A minibinder against glutamyl-tRNA amidotransferase

A lone tyrosine is the only aromatic residue in an otherwise largely polar, helical site on glutamyl-tRNA amidotransferase from Pseudomonadota. The target sequence, which may be one domain of the protein, is: MSSLKLRLKEDQKAAMRAKAKSLLAVIRQINAAIKQIEIDQRIELDDVGVVTVLNKMVKQRRDSITQYEAAERQELADQEKLELDVIATYLPQPLSPAEIEAVIEEVVTKTGANSMQDMGKVMGQIKAKVEGRADMGDVSKLIKARLSN

The starting design is a 63-residue minibinder that meets the site with two helices: SERERERKLLSLLRDDISRMLKFFRRFSRRRSSGSVSSDDIANFLSAMSRYFKRILAVLSILF

Co-folded model of the target and the binder:
Amino acid sequence: MSSLKLRLKEDQKAAMRAKAKSLLAVIRQINAAIKQIEIDQRIELDDVGVVTVLNKMVKQRRDSITQYEAAERQELADQEKLELDVIATYLPQPLSPAEIEAVIEEVVTKTGANSMQDMGKVMGQIKAKVEGRADMGDVSKLIKARLSN
Amino acid sequence: SERERERKLLSLLRDDISRMLKFFRRFSRRRSSGSVSSDDIANFLSAMSRYFKRILAVLSILF
């Protein structure tokens, strides 16, 4: 069982006992999103998979916040920001640029990758190590730069 | 520009409706083919409520 799923389950119970309605609603949304993916794909998510769900939820809310603020509807944006604060407590710290480069070098060295033919192999391994802690578009650019040297 | 902002809002609306309908359809199939726990139902309702509220928020800006 994913340690994040266990924590989310315990935090749901704690929020119910504390009658923390706003917190509980966000945790329930997270757990519902996890369950949907597990049923759709017939899998059980590990911690990496849970982080992927959380990052999708973050992106959706940030897109809404951008539009709500542009429309001068700060009260709508503030509601989304409250949810982001809760979600963030379950996310690992983002990788620094140095940490991302270290992961890329590790995988490239271990696989012996030296050309764009190796891109798929390298990307797959790096994605598993950094997903949820780095922008995969930025990571892809760094991999391309490393393999083109 | 105002037109570009409206396009982005319409895209958000479309995406939220699509996500809500997909989520509802998947949950309905699960209920039809098997049992769901009371926690599953409560979690589903919380998610549906938030999708619905976001749809209404975008509509309130557009109209």

All structures here, and all verdicts on whether a swap strengthens, weakens or preserves binding, are computed rather than measured. Each candidate is made from the incumbent, the best design so far, and compared with it. Swaps are always in the binder and carry forward only when a candidate becomes the incumbent.

Under Lys8→Glu, Phe23→Tyr and Ser46→Ala, predicted binding to the target is essentially unaffected. On helix 1, position 8 rests against target Gln67 with either charge, and Tyr23 keeps the contact with target Gln36 while losing Ala32. On helix 2, Ala46 lies against target Arg28 as the serine did. Binder Arg30 gains a hydrogen bond to target Gln36, and binder Asp39 a salt bridge to target Arg28, but the starting design remains the incumbent.

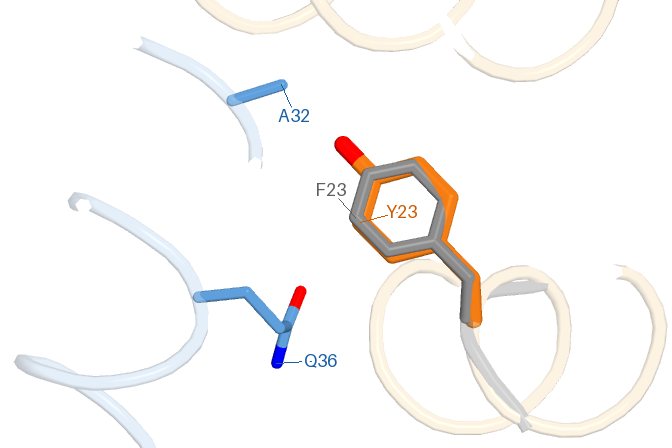
Phe23→Tyr beside target Ala32 and Gln36, with the old side chain in gray, the new one in orange and target residues in blue. Only one of the repeated predictions is pictured each time, with dashes for its possible hydrogen bonds; the text goes by what most predictions agree on, which may be fewer bonds.

Variant Ile61→Gln shows a large loss in predicted affinity. Near the end of helix 2, the isoleucine nestles among target Tyr68, Ala71, Arg73 and Leu76, whereas glutamine keeps only Arg73. A polar amide is probably a poor match for this mostly hydrophobic patch, and new helix 1 contacts nearby do not compensate.

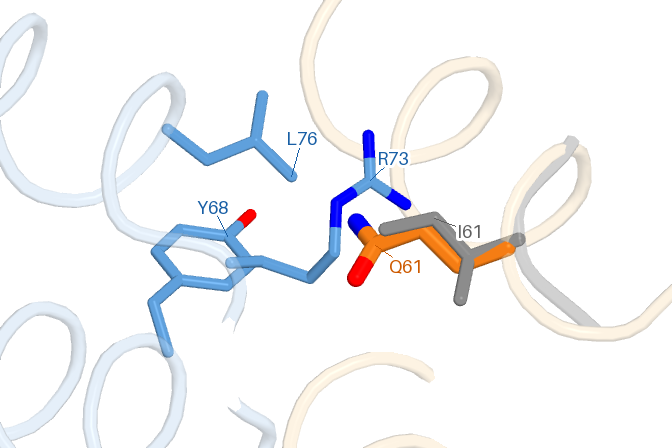
Ile61→Gln with target Tyr68, Arg73 and Leu76, the old binder overlaid on the new pose.

When Asn43→Leu is introduced into the incumbent, modelled binding declines. This helix 2 asparagine lies against target Arg28 and Ala32, and leucine keeps both and adds Asn31. The added contact brings no benefit, perhaps because a bulkier, nonpolar side chain suits these polar surroundings less well.

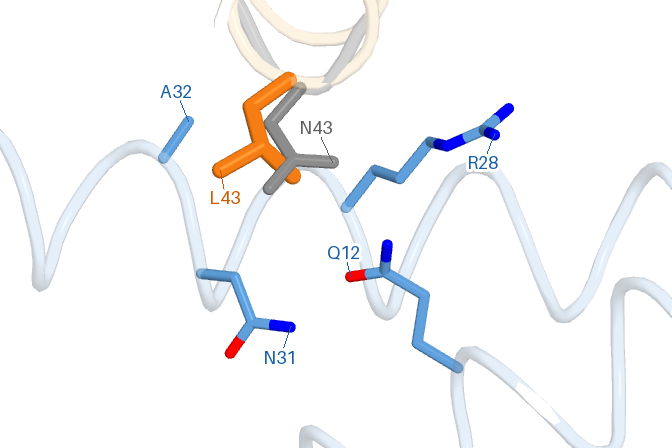
Asn43→Leu with target Gln12, Arg28, Asn31 and Ala32.

Under Asp40→Glu, computed binding is about the same. Either acid at this helix 2 position forms a salt bridge with target Lys35, so the pairing appears to tolerate an extra methylene.

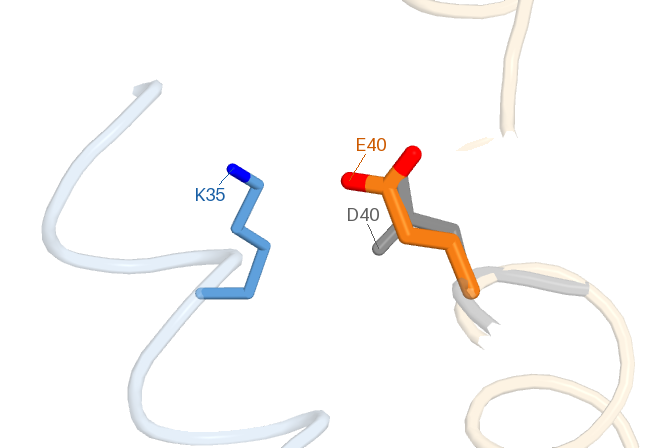
Binder Asp40→Glu with target Lys35.

Variant Phe23→Ile, modelled against the target, loses affinity. The phenylalanine ring covers target Ala32 and Gln36, while isoleucine only grazes Gln36. A shorter side chain that branches close to the backbone probably cannot fill the space between the helices.

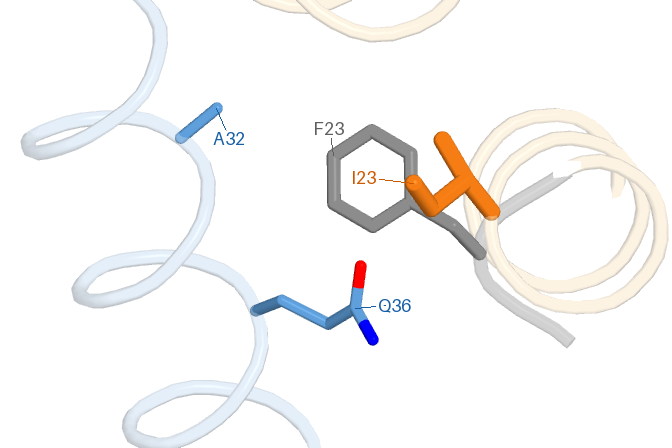
Phe23→Ile with target Ala32 and Gln36.

When Phe23→Thr, Asn43→Gln and Ile61→Gln enter the incumbent together, predicted binding declines sharply. The binder cannot be placed reliably, so nothing can be said about new contacts. Ile61→Gln was very costly alone and is a likely contributor, but the shares of the three swaps cannot be separated.

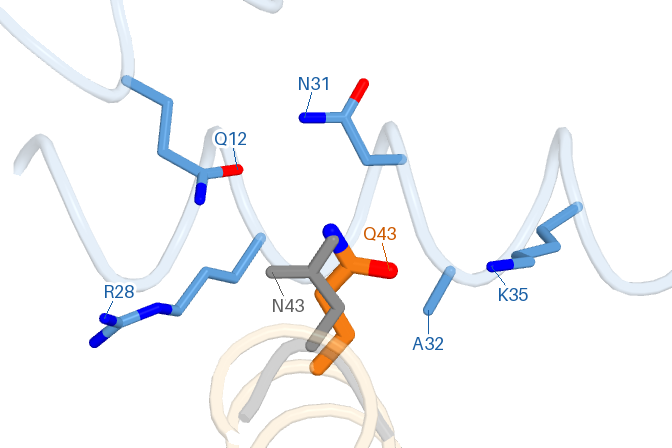
Asn43→Gln with target Gln12, Arg28, Asn31, Ala32 and Lys35.

Under Arg5→Trp, binding is predicted to be worse. Near the start of helix 1, arginine leans on target Ala70, and tryptophan reaches both Ala70 and Ala71. The contacts do not explain the loss.

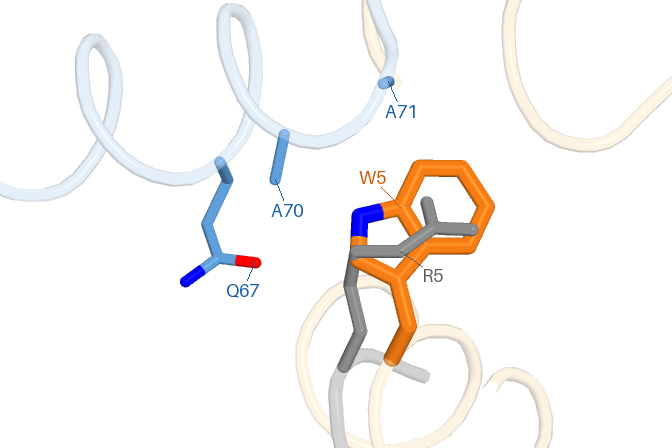
Arg5→Trp with target Gln67, Ala70 and Ala71.

The variant carrying Arg5→Val, Asn43→Asp and Ala47→Phe shows a loss in computed affinity. Each swap adds something locally: Val5 reaches target Ala71 as well as Ala70, Asp43 forms a salt bridge with target Arg28, and Phe47 on helix 2 presses on target Ala32, which the alanine only brushed. Farther along, however, binder Ala57 loses its contact with target Tyr68. The helix may sit less well as a whole, though no single swap can be blamed.

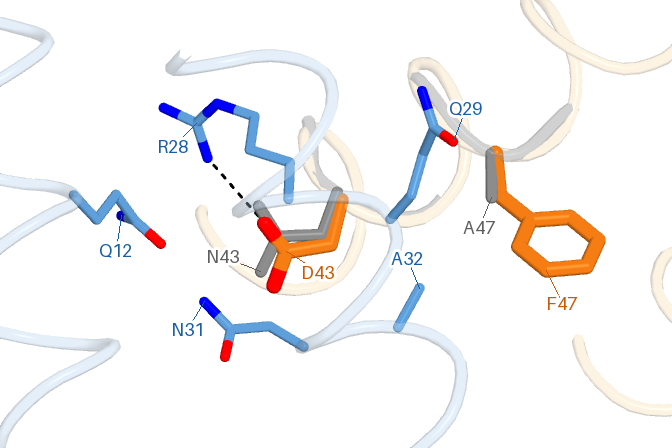
Asn43→Asp and Ala47→Phe with target Gln12, Arg28, Gln29, Asn31 and Ala32.

When Arg26→Tyr, Asp40→Gln and Arg54→Trp are introduced, modelled binding falls steeply. On helix 1, position 26 trades its salt bridge with target Asp40 for contact with target Ile39, and the binder's own position 40 loses its salt bridge with target Lys35. Trp54 on helix 2 lies against target Ser64 and Tyr68 instead of Glu80, while helix 1 loses contact with target Gln67 and Ala70. Lost charge pairs and a bulky ring that displaces the binder are both plausible causes.

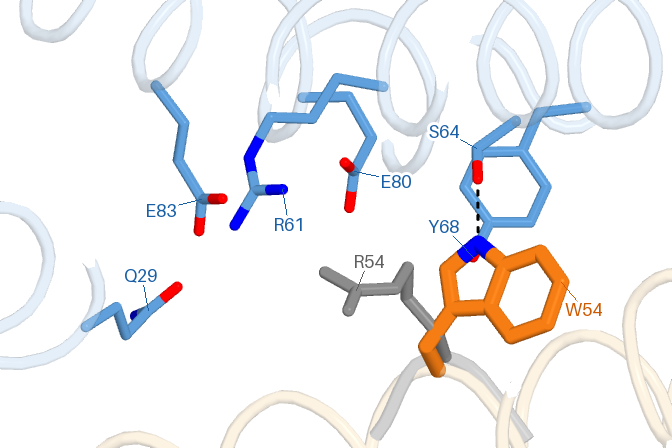
Arg54→Trp with target Gln29, Arg61, Ser64, Tyr68, Glu80 and Glu83.

Under Asp40→Trp, Asn43→Asp and Ser46→Ile, expected binding is worse. Trp40 touches target Lys35 but cannot pair with its charge. Asp43 takes up salt bridges with target Lys35 and Arg28, and Ile46 reaches target Ala25 in addition to Arg28. The bulk at positions 40 and 46 may offset these gains, but the contacts identify no clear cause.

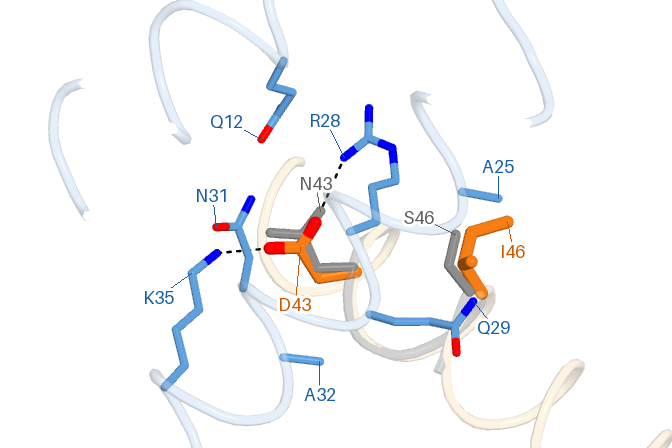
Asn43→Asp and Ser46→Ile with target residues including Ala25, Arg28, Ala32 and Lys35.

Variant Asn43→Glu is predicted to lose affinity. Glutamate keeps the contacts with target Arg28 and Ala32, adds Asn31 and forms a salt bridge with Lys35, all of which looks favorable. Taken with the leucine result, the loss suggests that this position prefers a compact polar side chain, even over a longer one of complementary charge.

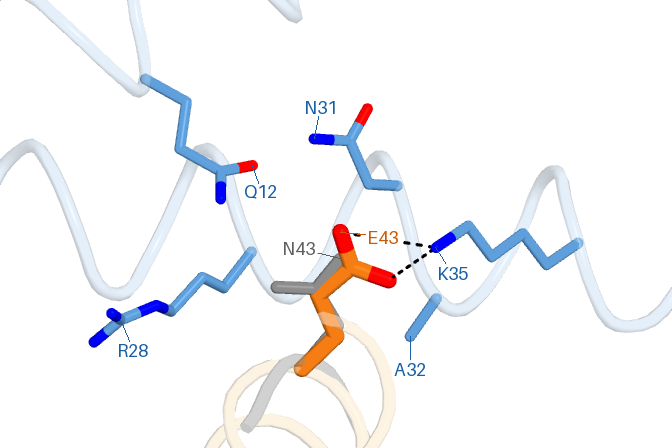
Asn43→Glu with target Gln12, Arg28, Asn31, Ala32 and Lys35.

When Arg54→Ala is introduced into the incumbent, predicted binding improves. The arginine touches target Glu80 but also holds its positive charge close to target Arg61. Alanine only skims target Tyr68, and binder Arg50 now settles against target Arg61. Relief of repulsion and crowding probably outweighs the lost contact. This candidate becomes the incumbent, and Ala54 carries forward.

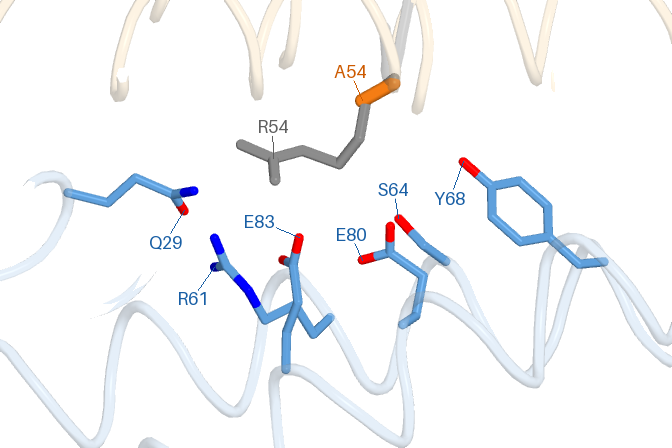
Arg54→Ala with target Gln29, Arg61, Ser64, Tyr68, Glu80 and Glu83.

Under Arg50→Tyr, modelled binding is little changed. In the middle of helix 2, Arg50 makes salt bridges with target Glu80 and Glu83 but sits near the like charge of target Arg61. Tyrosine lies against target Gln29, Arg61, Glu80 and Glu83 and hydrogen bonds to Glu80. Giving up both attraction and repulsion seems an even trade, and the incumbent stays.

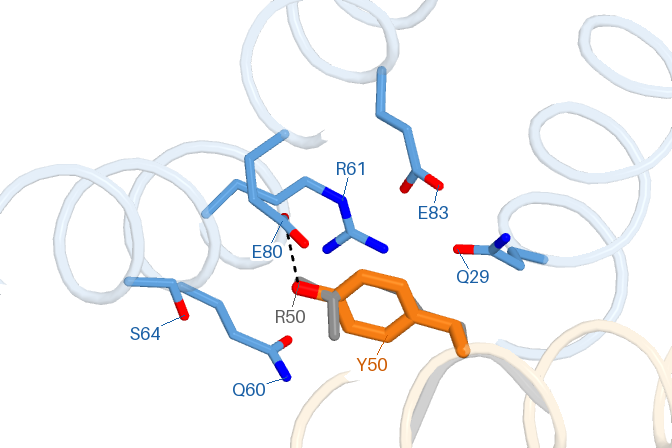
Arg50→Tyr with target Gln29, Gln60, Arg61, Ser64, Glu80 and Glu83.

The variant combining Phe23→Leu, Arg26→Ser and Arg50→Tyr shows a gain in predicted affinity. Leu23 lets go of target Ala32 but stays against Gln36, which isoleucine hardly reached. Ser26 hydrogen bonds to target Asp40, and binder Arg29 takes over the salt bridge to that acid. Tyr50 makes the same contacts as it did alone. Since that swap was neutral by itself, the gain may come from the helix 1 swaps or from the combination. All three carry forward in the new incumbent.

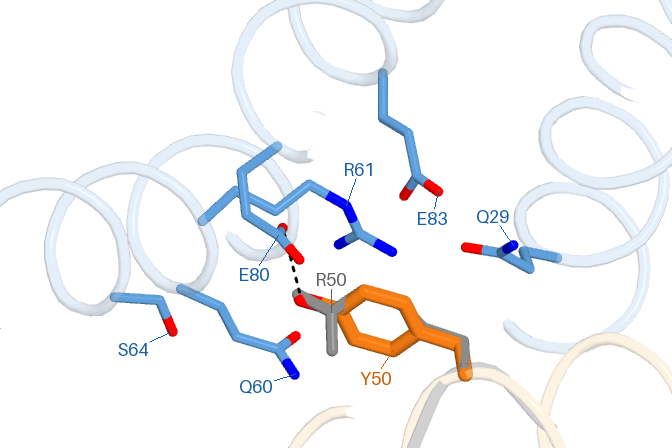
Arg50→Tyr among target Gln29, Gln60, Arg61, Ser64, Glu80 and Glu83.

When Arg30→Trp, Tyr50→Leu and Ser60→Glu are introduced, computed binding declines. Trp30 on helix 1 removes a like charge beside target Lys35, keeps Lys35 and Ile39 in contact and adds Gln36. Glu60 on helix 2 turns a hydrogen bond with target Arg73 into a salt bridge. Leu50 touches target Ala25 and Gln29 but abandons Arg61, Glu80 and Glu83. That is the most visible cost, although the swap is not isolated.

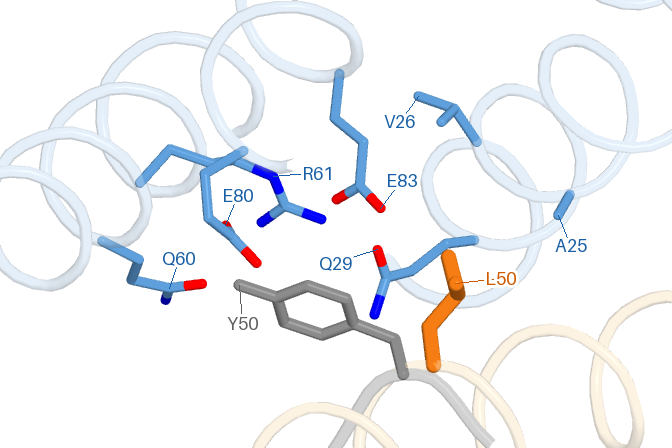
Tyr50→Leu with target residues including Ala25, Gln29, Arg61, Glu80 and Glu83.

Under Lys22→Arg, predicted binding is essentially unaffected. Both side chains make only glancing contact with target Gln36 from helix 1, so a swap that keeps the charge probably has little to act on.

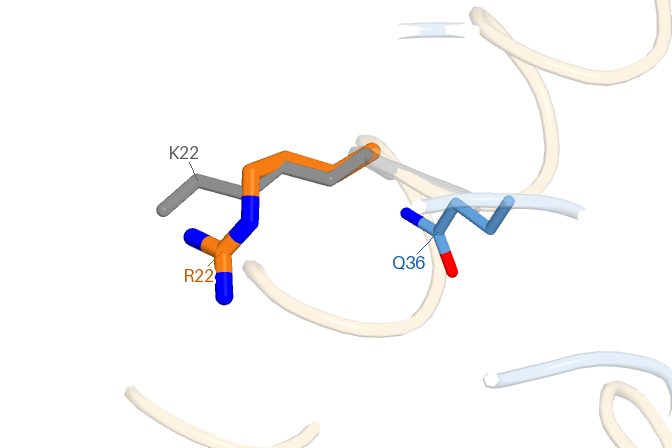
Lys22→Arg with target Gln36.

The variant with Arg5→Tyr, Asp40→Leu and Ser46→Asn, modelled against the target, loses affinity. Tyr5 rests on target Ala70 as arginine did, Leu40 meets target Lys35, which the incumbent's aspartate scarcely reaches, and Asn46 adds target Ala25 to its Arg28 contact. Meanwhile binder Arg30, Ala42 and Tyr50 lose contact with target Lys35, Arg28 and Glu83, respectively. The fit may be loosened in several places, with no one swap clearly responsible.

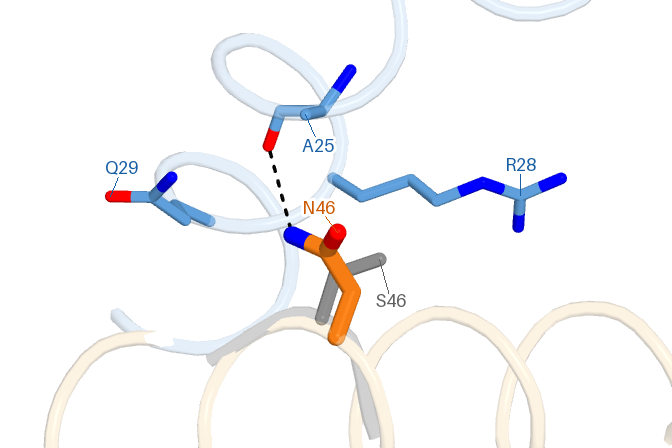
Ser46→Asn with target Ala25, Arg28 and Gln29.

When Leu23→Phe, Asp39→Asn and Ser46→Ala enter the incumbent, predicted binding holds steady. The restored ring spans target Ala32 and Ala33 as well as Gln36. Asn39 on helix 2 hydrogen bonds to target Gln12 and Arg28, where aspartate only brushed Gln12, and Ala46 stays against target Arg28. The richer contacts yield no clear advantage, so the swaps are not kept.

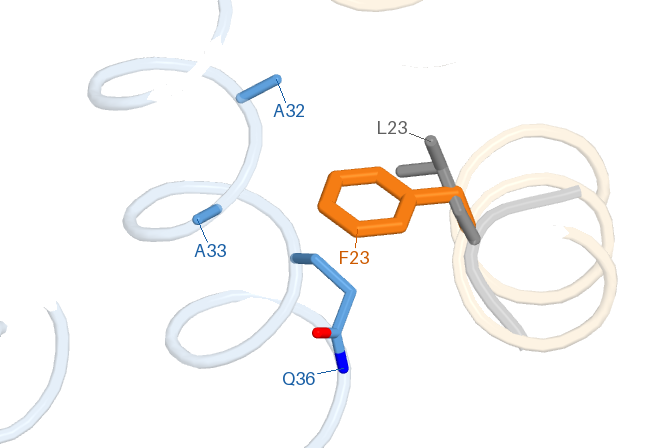
Leu23→Phe with target Ala32, Ala33 and Gln36.

Under Asn43→Asp, computed binding is about the same. Aspartate keeps target Arg28 and Ala32, adds Asn31 and forms a salt bridge with Arg28. It is close to asparagine in size and shape, which supports the idea that being compact and polar matters more here than charge. The incumbent is unchanged.

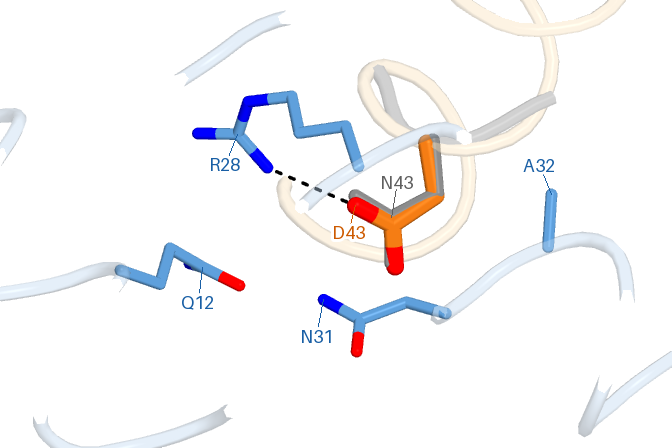
Asn43→Asp with target Gln12, Arg28, Asn31 and Ala32.

The best design overall carries Phe23→Leu, Arg26→Ser, Arg50→Tyr and Arg54→Ala. It is predicted to bind better than the starting design, with a confidently modelled interface. Its sequence is: SERERERKLLSLLRDDISRMLKLFRSFSRRRSSGSVSSDDIANFLSAMSYYFKAILAVLSILF

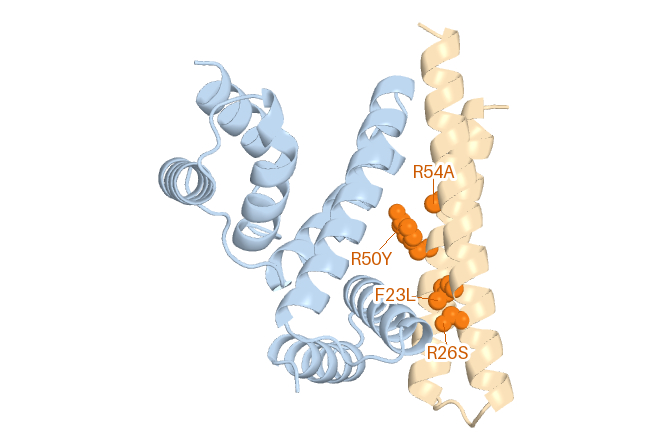
The whole final complex, with the target in pale blue, the binder in pale orange and the side chains that differ from the start as orange spheres.

The predictions favor a hydrophobic anchor, here isoleucine, at binder position 61 against the patch around target Tyr68, with binder Ala57 alongside and binder Ser60 hydrogen bonding to target Arg73. They favor a small, uncharged residue at binder position 54, near target Arg61. Binder position 50 does well with tyrosine or arginine, both of which engage target Glu80 and Glu83, and position 43 with asparagine or aspartate against target Arg28 and Ala32. On helix 1, they favor leucine or an aromatic ring at position 23 to reach target Gln36, and polar partners for target Asp40, supplied here by binder Ser26 and Arg29.

On the binder, the predictions argue against glutamine at 61, arginine at 54, isoleucine at 23, leucine or glutamate at 43, and tryptophan at 5. Candidates that remove the acid at binder position 40 or enlarge position 46 also fare worse, though only combined swaps test this. Extra contacts alone are a poor guide on this surface, where the one swap that raises predicted affinity by itself makes a side chain smaller.